Designing a minibinder against a HYD1 signature ADP-ribosyltransferase

A tyrosine, next to a proline in a loop, was the most distinctive residue of the site on this target, a bacterial HYD1 signature containing ADP-ribosyltransferase family protein. The 92-residue minibinder met that loop and the nearby helical residues with its third and fourth helices. All structures and binding outcomes here were predicted by computer, and none was measured experimentally.

Target sequence: MAEDTDKNENPETLYHYTNAEGQKAILESQKLKPSLKEQNPQDARYGDGQYLTDIKPNTKSKPQISRALVGLPYHGARFSHYIEIDVKDLDVQEGRKHVYVVKNDEDLDLSERIVSSGENTK

Starting binder: SEKELKELLKKVDEIAKKSKSLKEFKKNMKKFLRKNRKKIKRLLKNQELVDYFLYEVIQLVKKEGIPSESKDYLVDMMKEIEKEVQKIVNSQ

Predicted structure:
């Protein structure tokens, strides 16, 4: 009798979308800052942590990503670049469709977690 | 066609260039949308194209540096413009 191993809901990699300057800064520091409720509750609606998405690069345009993640298409400039992050063994919770939170009140060390990075060209 | 959409956005850029405030841009933009409703409905035939158009509009407004009445006015203006676009594309 084989047990269904697909019951693990958490994806093993997730994406952080940002602009070119943000991507450069993250790649240089190898750290991703958390969104903190105390600093800005609008940026931490599902708690303190790193906010990531399952939207794969080059599958949605910048305004489509903006619509999906922030509910409005006008903020697409924030979603021009991505970093794919290995989240295995992290405390990851889905906040809503496409929005995941790595529960954390400190910087996330990416030095062994960056899987890929690039520009969203769709 | 893509050419026609680019021409439409060029006219939006002209409106942005001559507008002295976001309030003025909103007024002129709504008038422009209503005057061109038939072309708008034909060109923006699905939500992806509507979202693309709205994204390009806000990029043009930012590029031209139009003075704002308040910090939040830009987003509120874009919501009103989106409502007008949706009214047009959903009309008979």
């Amino acid at each position: 009798m084989a047990e269904d191993t697909d019951k693990n809901e958490n994806p093993e990699t997730l994406y952080h979308y940002t602009n070119a300057e943000g991507q450069k800064a993250i790649l240089e520091s190898q750290k991703l800052k958390p969104s903190l409720k105390e600093q800005n509750p609008q940026d931490a609606r599902y708690g303190d942590g790193q906010y990531l998405t399952d939207i794969k690069p080059n599958t949605k345009s910048k305004p489509q990503i903006s619509r999906a993640l922030v509910g409005l298409p006008y903020h697409g400039a924030r979603f021009s670049h991505y970093i794919e992050i290995d989240v295995k063994d992290l405390d990851v919770q889905e906040g809503r469709k496409h929005v995941y939170v790595v529960k954390n009140d400190e910087d996330l060390d990416l030095s062994e977690r960056i899987v890929s990075s690039g520009e969203n060209t769709k | 066609s893509e050419k026609e959409l680019k021409e439409l956005l060029k006219k939006v850029d002209e409106i942005a260039k001559k507008s002295k405030s976001l309030k003025e841009f909103k007024k002129n933009m709504k008038k422009f949308l209503r005057k061109n409703r038939k072309k708008i409905k034909r060109l923006l035939k699905n939500q992806e194209l509507v979202d693309y158009f709205l994204y390009e509009v806000i990029q043009l407004v930012k590029k031209e540096g139009i003075p704002s009445e308040s910090k939040d006015y830009l987003v509120d203006m874009m919501k009103e413009i989106e409502k007008e676009v949706q009214k047009i594309v959903n009309s008979q």

At the start, binder Leu54, Ile58 and Met78 surrounded that tyrosine, target Tyr74, and binder Glu82 hydrogen-bonded to it. Binder Asp51 and Glu82 formed salt bridges with target Arg67, while binder Tyr55 lay against target Lys62, Pro63 and Gly76. Each mutant of the binder was made from the best design so far and compared with it.

Asp51→Glu was predicted to be strongly deleterious. In helix 3, the aspartate had paired with target Arg67 and rested against target Pro73. The mutant could not be placed reliably on the target. Glutamate keeps the charge but adds a methylene, so the extra length probably fitted poorly.

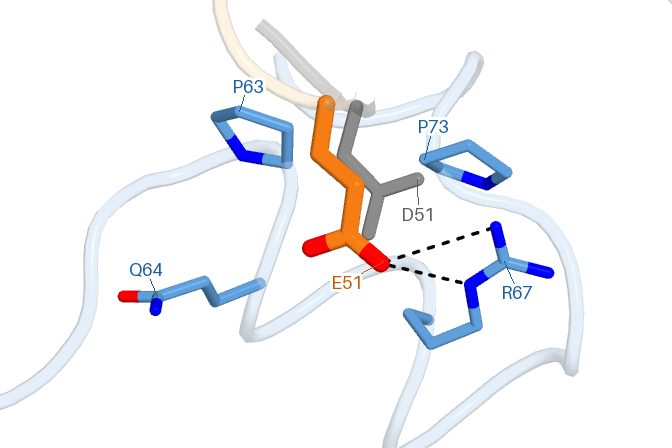
Asp51→Glu near target Arg67 and Pro73, with the old side chain gray, the new one orange and target residues blue. Here and below, any dashes link polar atoms that lie close in one sampled model; only those that persist from model to model count as bonds in the text.

Lys83→Arg was predicted to be neutral and was not kept. Neither side chain made lasting contact with the target from this helix 4 position, and the charge was unchanged.

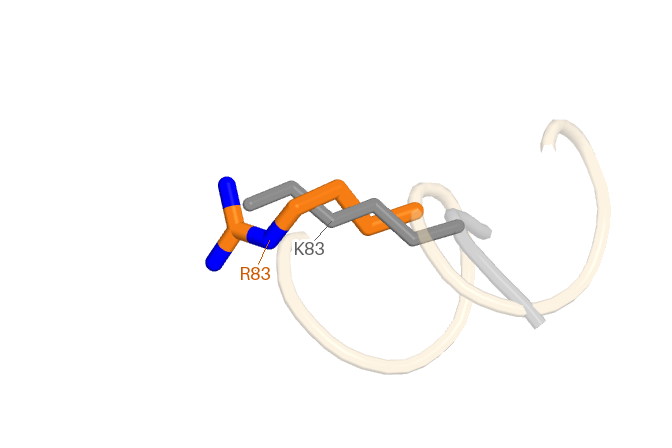
Lys83→Arg, with no target residue close enough to be drawn.

Leu54→Trp underperformed badly in silico. The helix 3 leucine had nestled against target Pro73 and Tyr74, whereas the mutant gave no dependable complex. Tryptophan is also hydrophobic, but its rigid double ring may have been too bulky for the space.

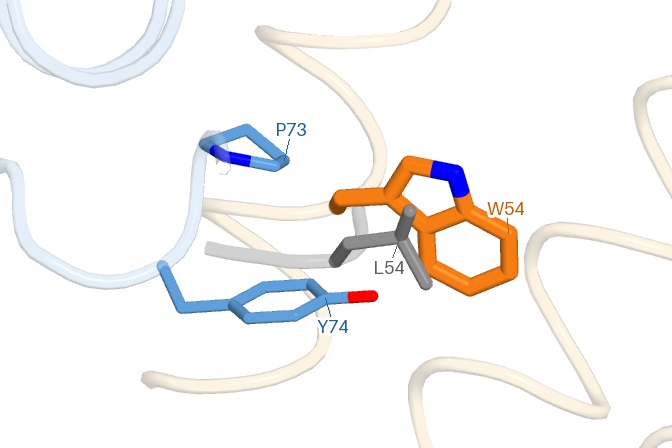
Leu54→Trp beside target Pro73 and Tyr74.

With Gln59→Glu, predicted affinity was higher, and this mutant became the best design so far. The glutamine in helix 3 had grazed target Tyr74 and Ala77, and the glutamate grazed only Ala77. These contacts did not explain the gain, although added negative charge may have suited a site containing lysine and arginine.

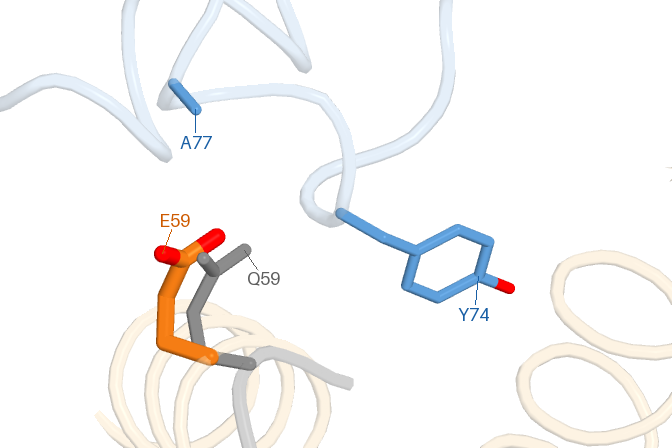
Gln59→Glu near target Tyr74 and Ala77.

Tyr55→Val scored below the best design so far. The valine still met target Pro63 and picked up Pro73, but gave up Lys62 and Gly76. Elsewhere, binder Lys79 gained contact with target Leu72, while binder Glu48 lost its hydrogen bond to target Gln64 and binder Leu54 left target Pro73. Valine was probably too small to span the surface the ring had covered.

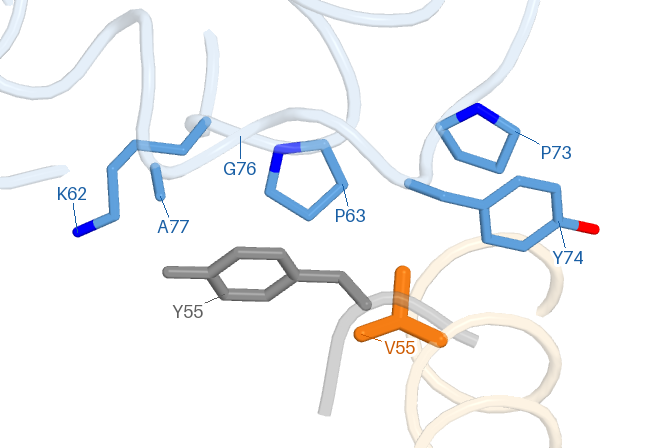
Tyr55→Val among target Lys62, Pro63, Pro73 and Gly76.

Met78→Leu was predicted to be highly damaging. From helix 4, the methionine had leaned on target Tyr74, and with leucine the binding mode became uncertain. A flexible, unbranched chain may have fitted against the ring in a way that a shorter, branched one could not.

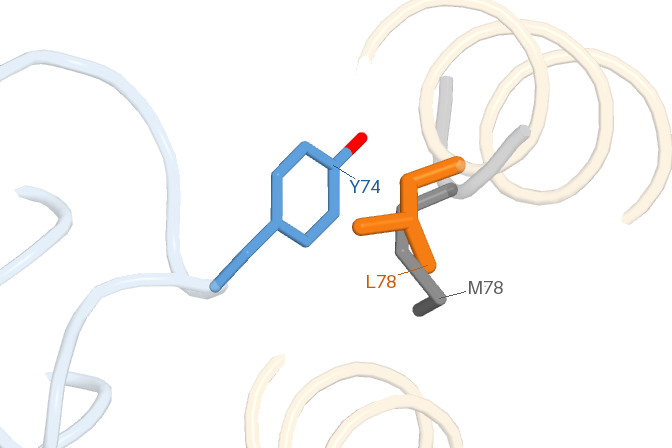
Met78→Leu beside target Tyr74.

Gln47→Trp, Ile58→Phe and Glu59→Trp together scored far below the best design so far. In helix 3, the isoleucine had pressed against target Tyr74, while the glutamine and glutamate had only brushed target Arg67 and Ala77, respectively. No credible complex emerged. The added aromatic bulk may have crowded the interface, but no single mutation could be blamed.

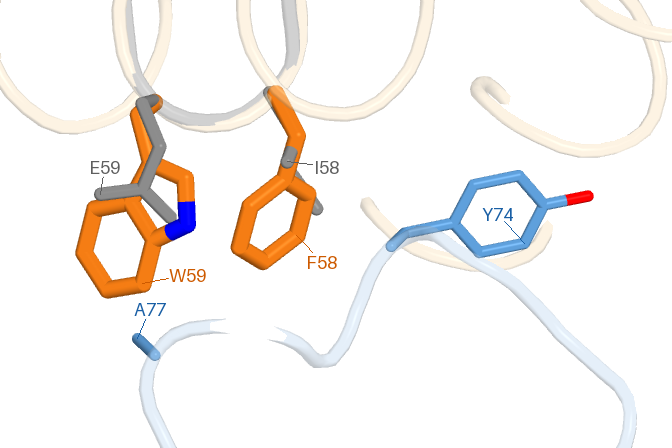
Ile58→Phe and Glu59→Trp near target Tyr74 and Ala77, with the mutant laid onto the earlier design's pose.

Combining Glu48→Leu, Tyr55→Thr and Met78→Ala was predicted to be severely deleterious. The original residues had supplied a hydrogen bond to target Gln64, cover for target Lys62, Pro63 and Gly76, and contact with target Tyr74. The mutant had no well-defined placement, plausibly because much of the nonpolar contact surface had been removed at once.

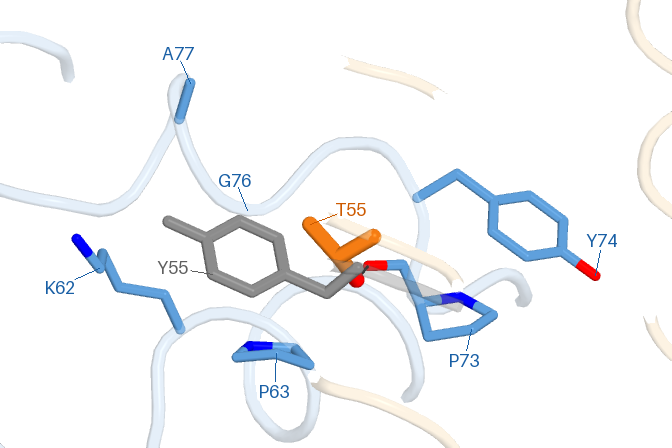
Tyr55→Thr among target Lys62, Pro63 and Gly76.

For Glu59→Phe, predicted affinity was much lower. The glutamate had merely skimmed target Ala77, yet the mutant could not be docked with confidence. So light a contact did not account for the loss; the ring's bulk or the missing charge may have contributed.

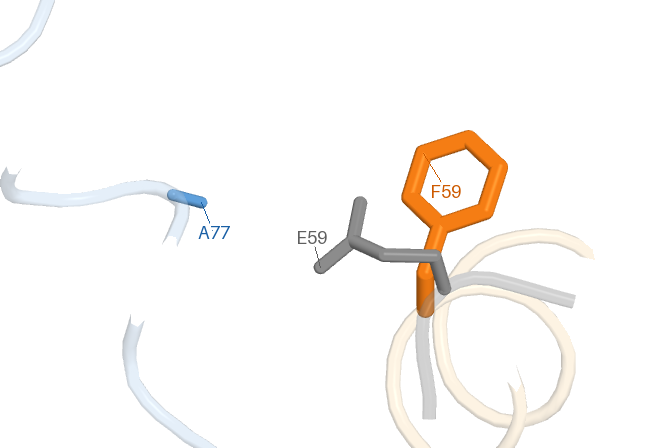
Glu59→Phe beside target Ala77.

The mutant carrying Leu54→Lys, Met78→Val and Lys79→Gln underperformed by a wide margin in silico. The leucine had contacted target Pro73, the methionine target Tyr74, and the lysine, faintly, target Leu72 and Tyr74. No reliable arrangement was found. A charge at position 54 and a short branch at 78 could each have spoiled the nonpolar fit, but their effects were not separated.

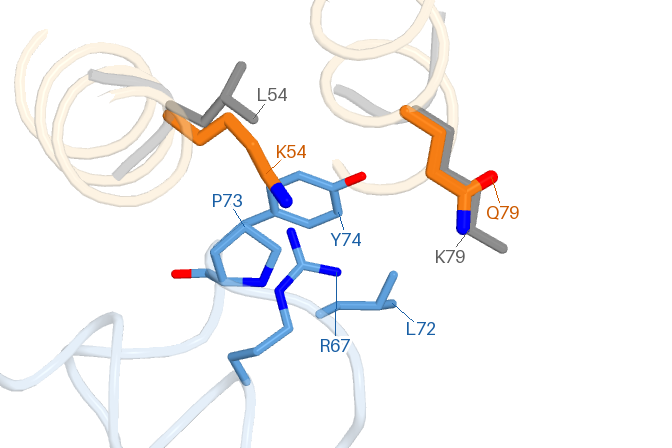
Leu54→Lys and Lys79→Gln near target Leu72, Pro73 and Tyr74, with the mutant laid onto the earlier design's pose.

Glu82→Arg was predicted to be very damaging. This helix 4 glutamate had formed a salt bridge with target Arg67 and had both touched and hydrogen-bonded to target Tyr74. The mutant's position on the target was unresolved. Arginine likely repelled target Arg67, and it could not replace the carboxylate as a hydrogen-bond acceptor.

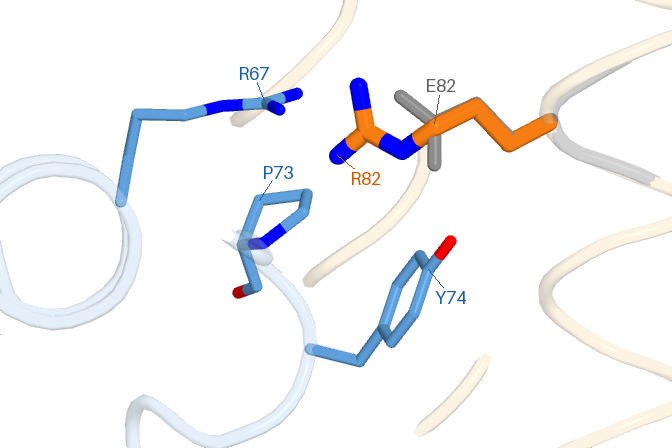
Glu82→Arg near target Arg67 and Tyr74, with the mutant laid onto the earlier design's pose.

Glu48→Gln scored level with the best design so far and was set aside. The hydrogen bond from this helix 3 position to target Gln64 faded to a glancing contact, which suggested that it had contributed little.

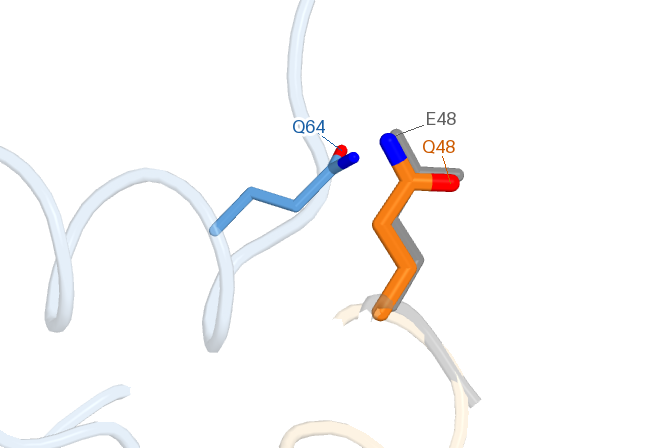
Glu48→Gln beside target Gln64.

Together, Tyr52→Glu, Tyr55→Phe and Tyr73→Glu were predicted to be advantageous, and all were carried forward. Binder Tyr52 in helix 3 had scarcely reached target Pro63, whereas the glutamate lay against it and hydrogen-bonded to target Ser61. Binder Phe55 kept the contacts with target Lys62, Pro63 and Gly76 without a hydroxyl. Binder position 73, in helix 4, made no stable target contact before or after. The new hydrogen bond was a plausible source of the gain, though no mutation was tested alone.

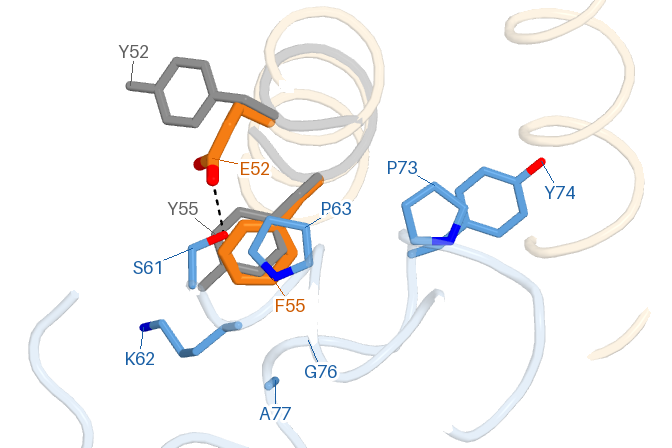
Tyr55→Phe and Tyr52→Glu near target Ser61, Lys62, Pro63 and Gly76.

Glu48→Leu was predicted to be tolerated, with no gain, and was not retained. By now the glutamate simply rested against target Gln64, and leucine did the same. Neither charge nor hydrogen bonding seemed to be required here.

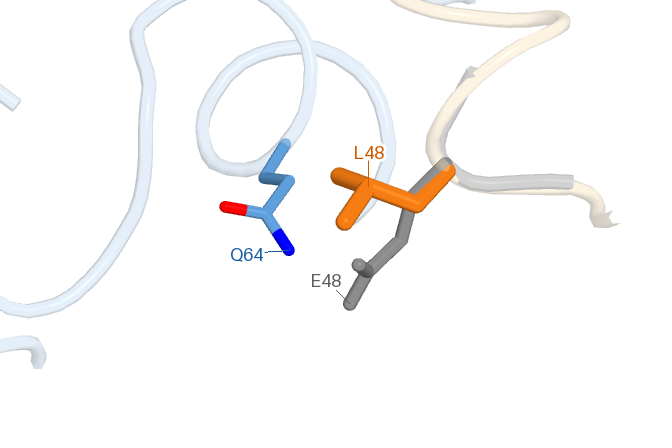
Glu48→Leu beside target Gln64.

With Phe55→Tyr, Ile58→Ala and Glu82→Asp, predicted affinity was far lower. The tyrosine preserved the phenylalanine's contacts, but the alanine and aspartate hardly reached target Tyr74, and position 82 lost its hydrogen bond and salt bridge. Binder Leu54 and Lys79 also came away from target Tyr74. Loosening around that ring probably drove the decline, though the mutations' shares were unclear.

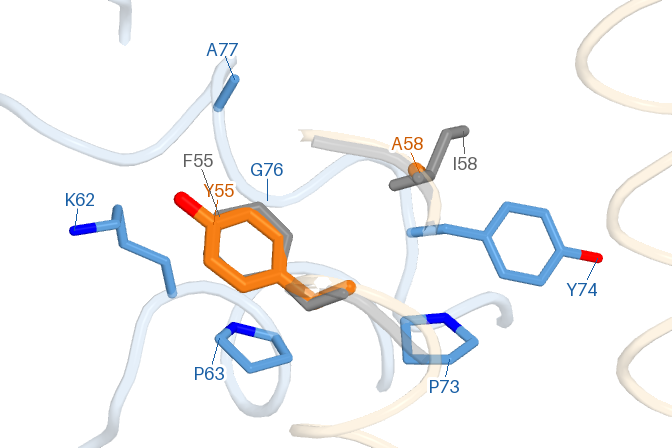
Phe55→Tyr and Ile58→Ala near target Lys62, Pro63, Tyr74 and Gly76.

Phe55→Glu scored far below the best design so far. The ring had covered target Lys62, Pro63 and Gly76, and without it no trustworthy complex was obtained. Despite the nearby lysine, this patch apparently needed a broad nonpolar face more than an opposite charge.

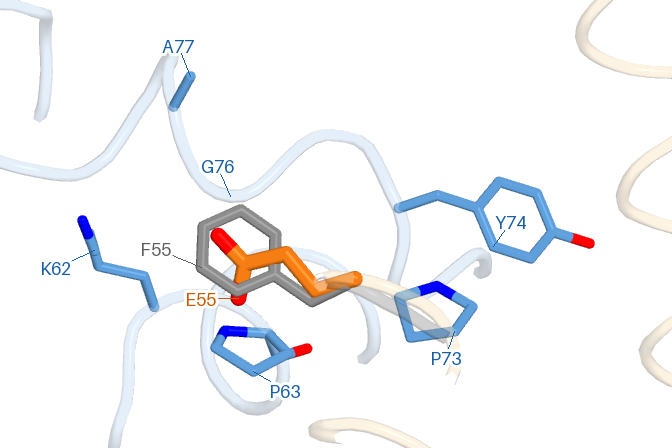
Phe55→Glu among target Lys62, Pro63 and Gly76.

Glu52→Gln, Ile58→Phe and Glu59→Asp jointly underperformed heavily in silico. The glutamine lost the hydrogen bond to target Ser61 and only brushed it and Pro63, while the aspartate had no persistent target contact. The phenylalanine still met target Tyr74, but binder Leu54 and Lys79 parted from that residue and binder Glu82 lost its hydrogen bond to it. The larger ring may have displaced its neighbors, although the other mutations could also have mattered.

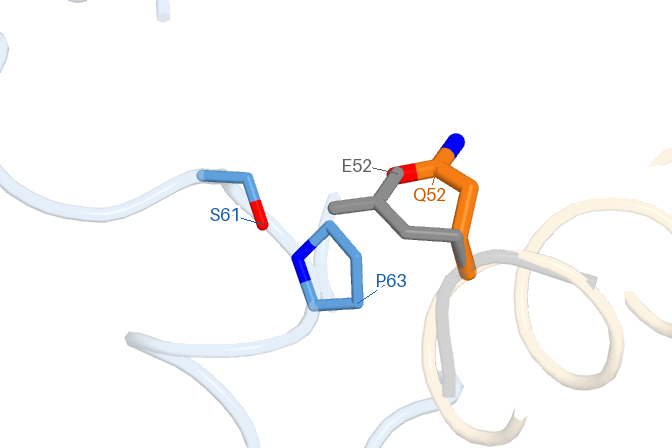
Glu52→Gln beside target Ser61 and Pro63.

Glu82→Asp was predicted to be beneficial and was kept. The shorter acid gave up the salt bridge to target Arg67 but still touched and hydrogen-bonded to target Tyr74, and binder Asp51 settled against target Arg67. Contacts lapsed between binder Glu48, Leu54 and Lys79 and target Gln64, Pro73 and Tyr74, respectively, so the contacts did not clearly explain the gain. Since aspartate helped on its own, and Tyr55 had served in earlier designs, Ile58→Ala became the likeliest cause of the decline when those changes were combined.

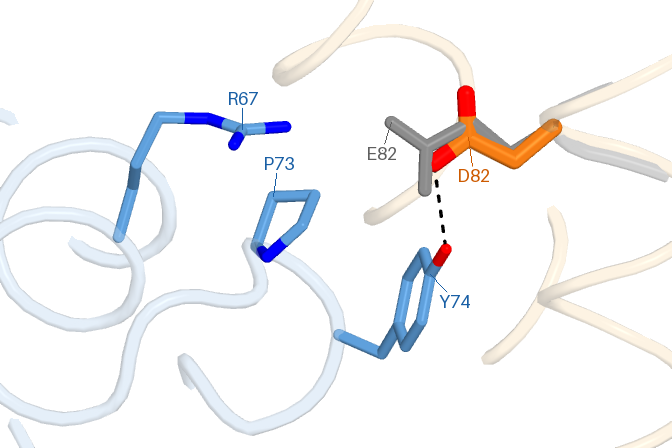
Glu82→Asp near target Arg67, Pro73 and Tyr74.

This mutant was the best design overall, carrying Tyr52→Glu, Tyr55→Phe, Gln59→Glu, Tyr73→Glu and Glu82→Asp. Its interface was modelled with confidence, and its predicted affinity was far higher than that of the starting design.

Final binder: SEKELKELLKKVDEIAKKSKSLKEFKKNMKKFLRKNRKKIKRLLKNQELVDEFLFEVIELVKKEGIPSESKDELVDMMKEIDKEVQKIVNSQ

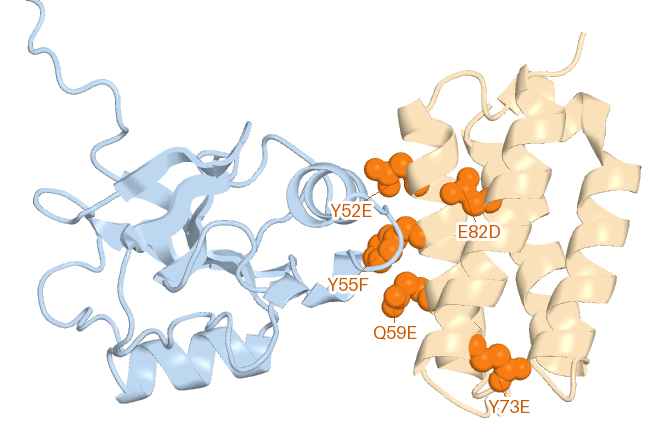
The whole final complex, with the target pale blue, the binder pale orange and the side chains that differ from the start as orange spheres.

The predictions favored enclosing target Tyr74 with medium-sized nonpolar side chains, namely binder Leu54, Ile58 and Met78, and hydrogen-bonding to it with an acid at binder position 82, preferably aspartate. They also favored binder Asp51 against target Arg67 and Pro73, and an aromatic ring at binder position 55 over target Lys62, Pro63 and Gly76. Glutamate was preferred at binder position 59 and, on less direct evidence, at 52, facing target Ser61. Binder positions 48 and 83 accepted the substitutions tried.

In the binder, the predictions argued against a longer acid at 51, tryptophan at 54, a small or acidic residue at 55, phenylalanine at 59, leucine at 78 and a positive charge at 82. Resizing Ile58 in either direction also looked unfavorable, though that was seen only alongside other mutations.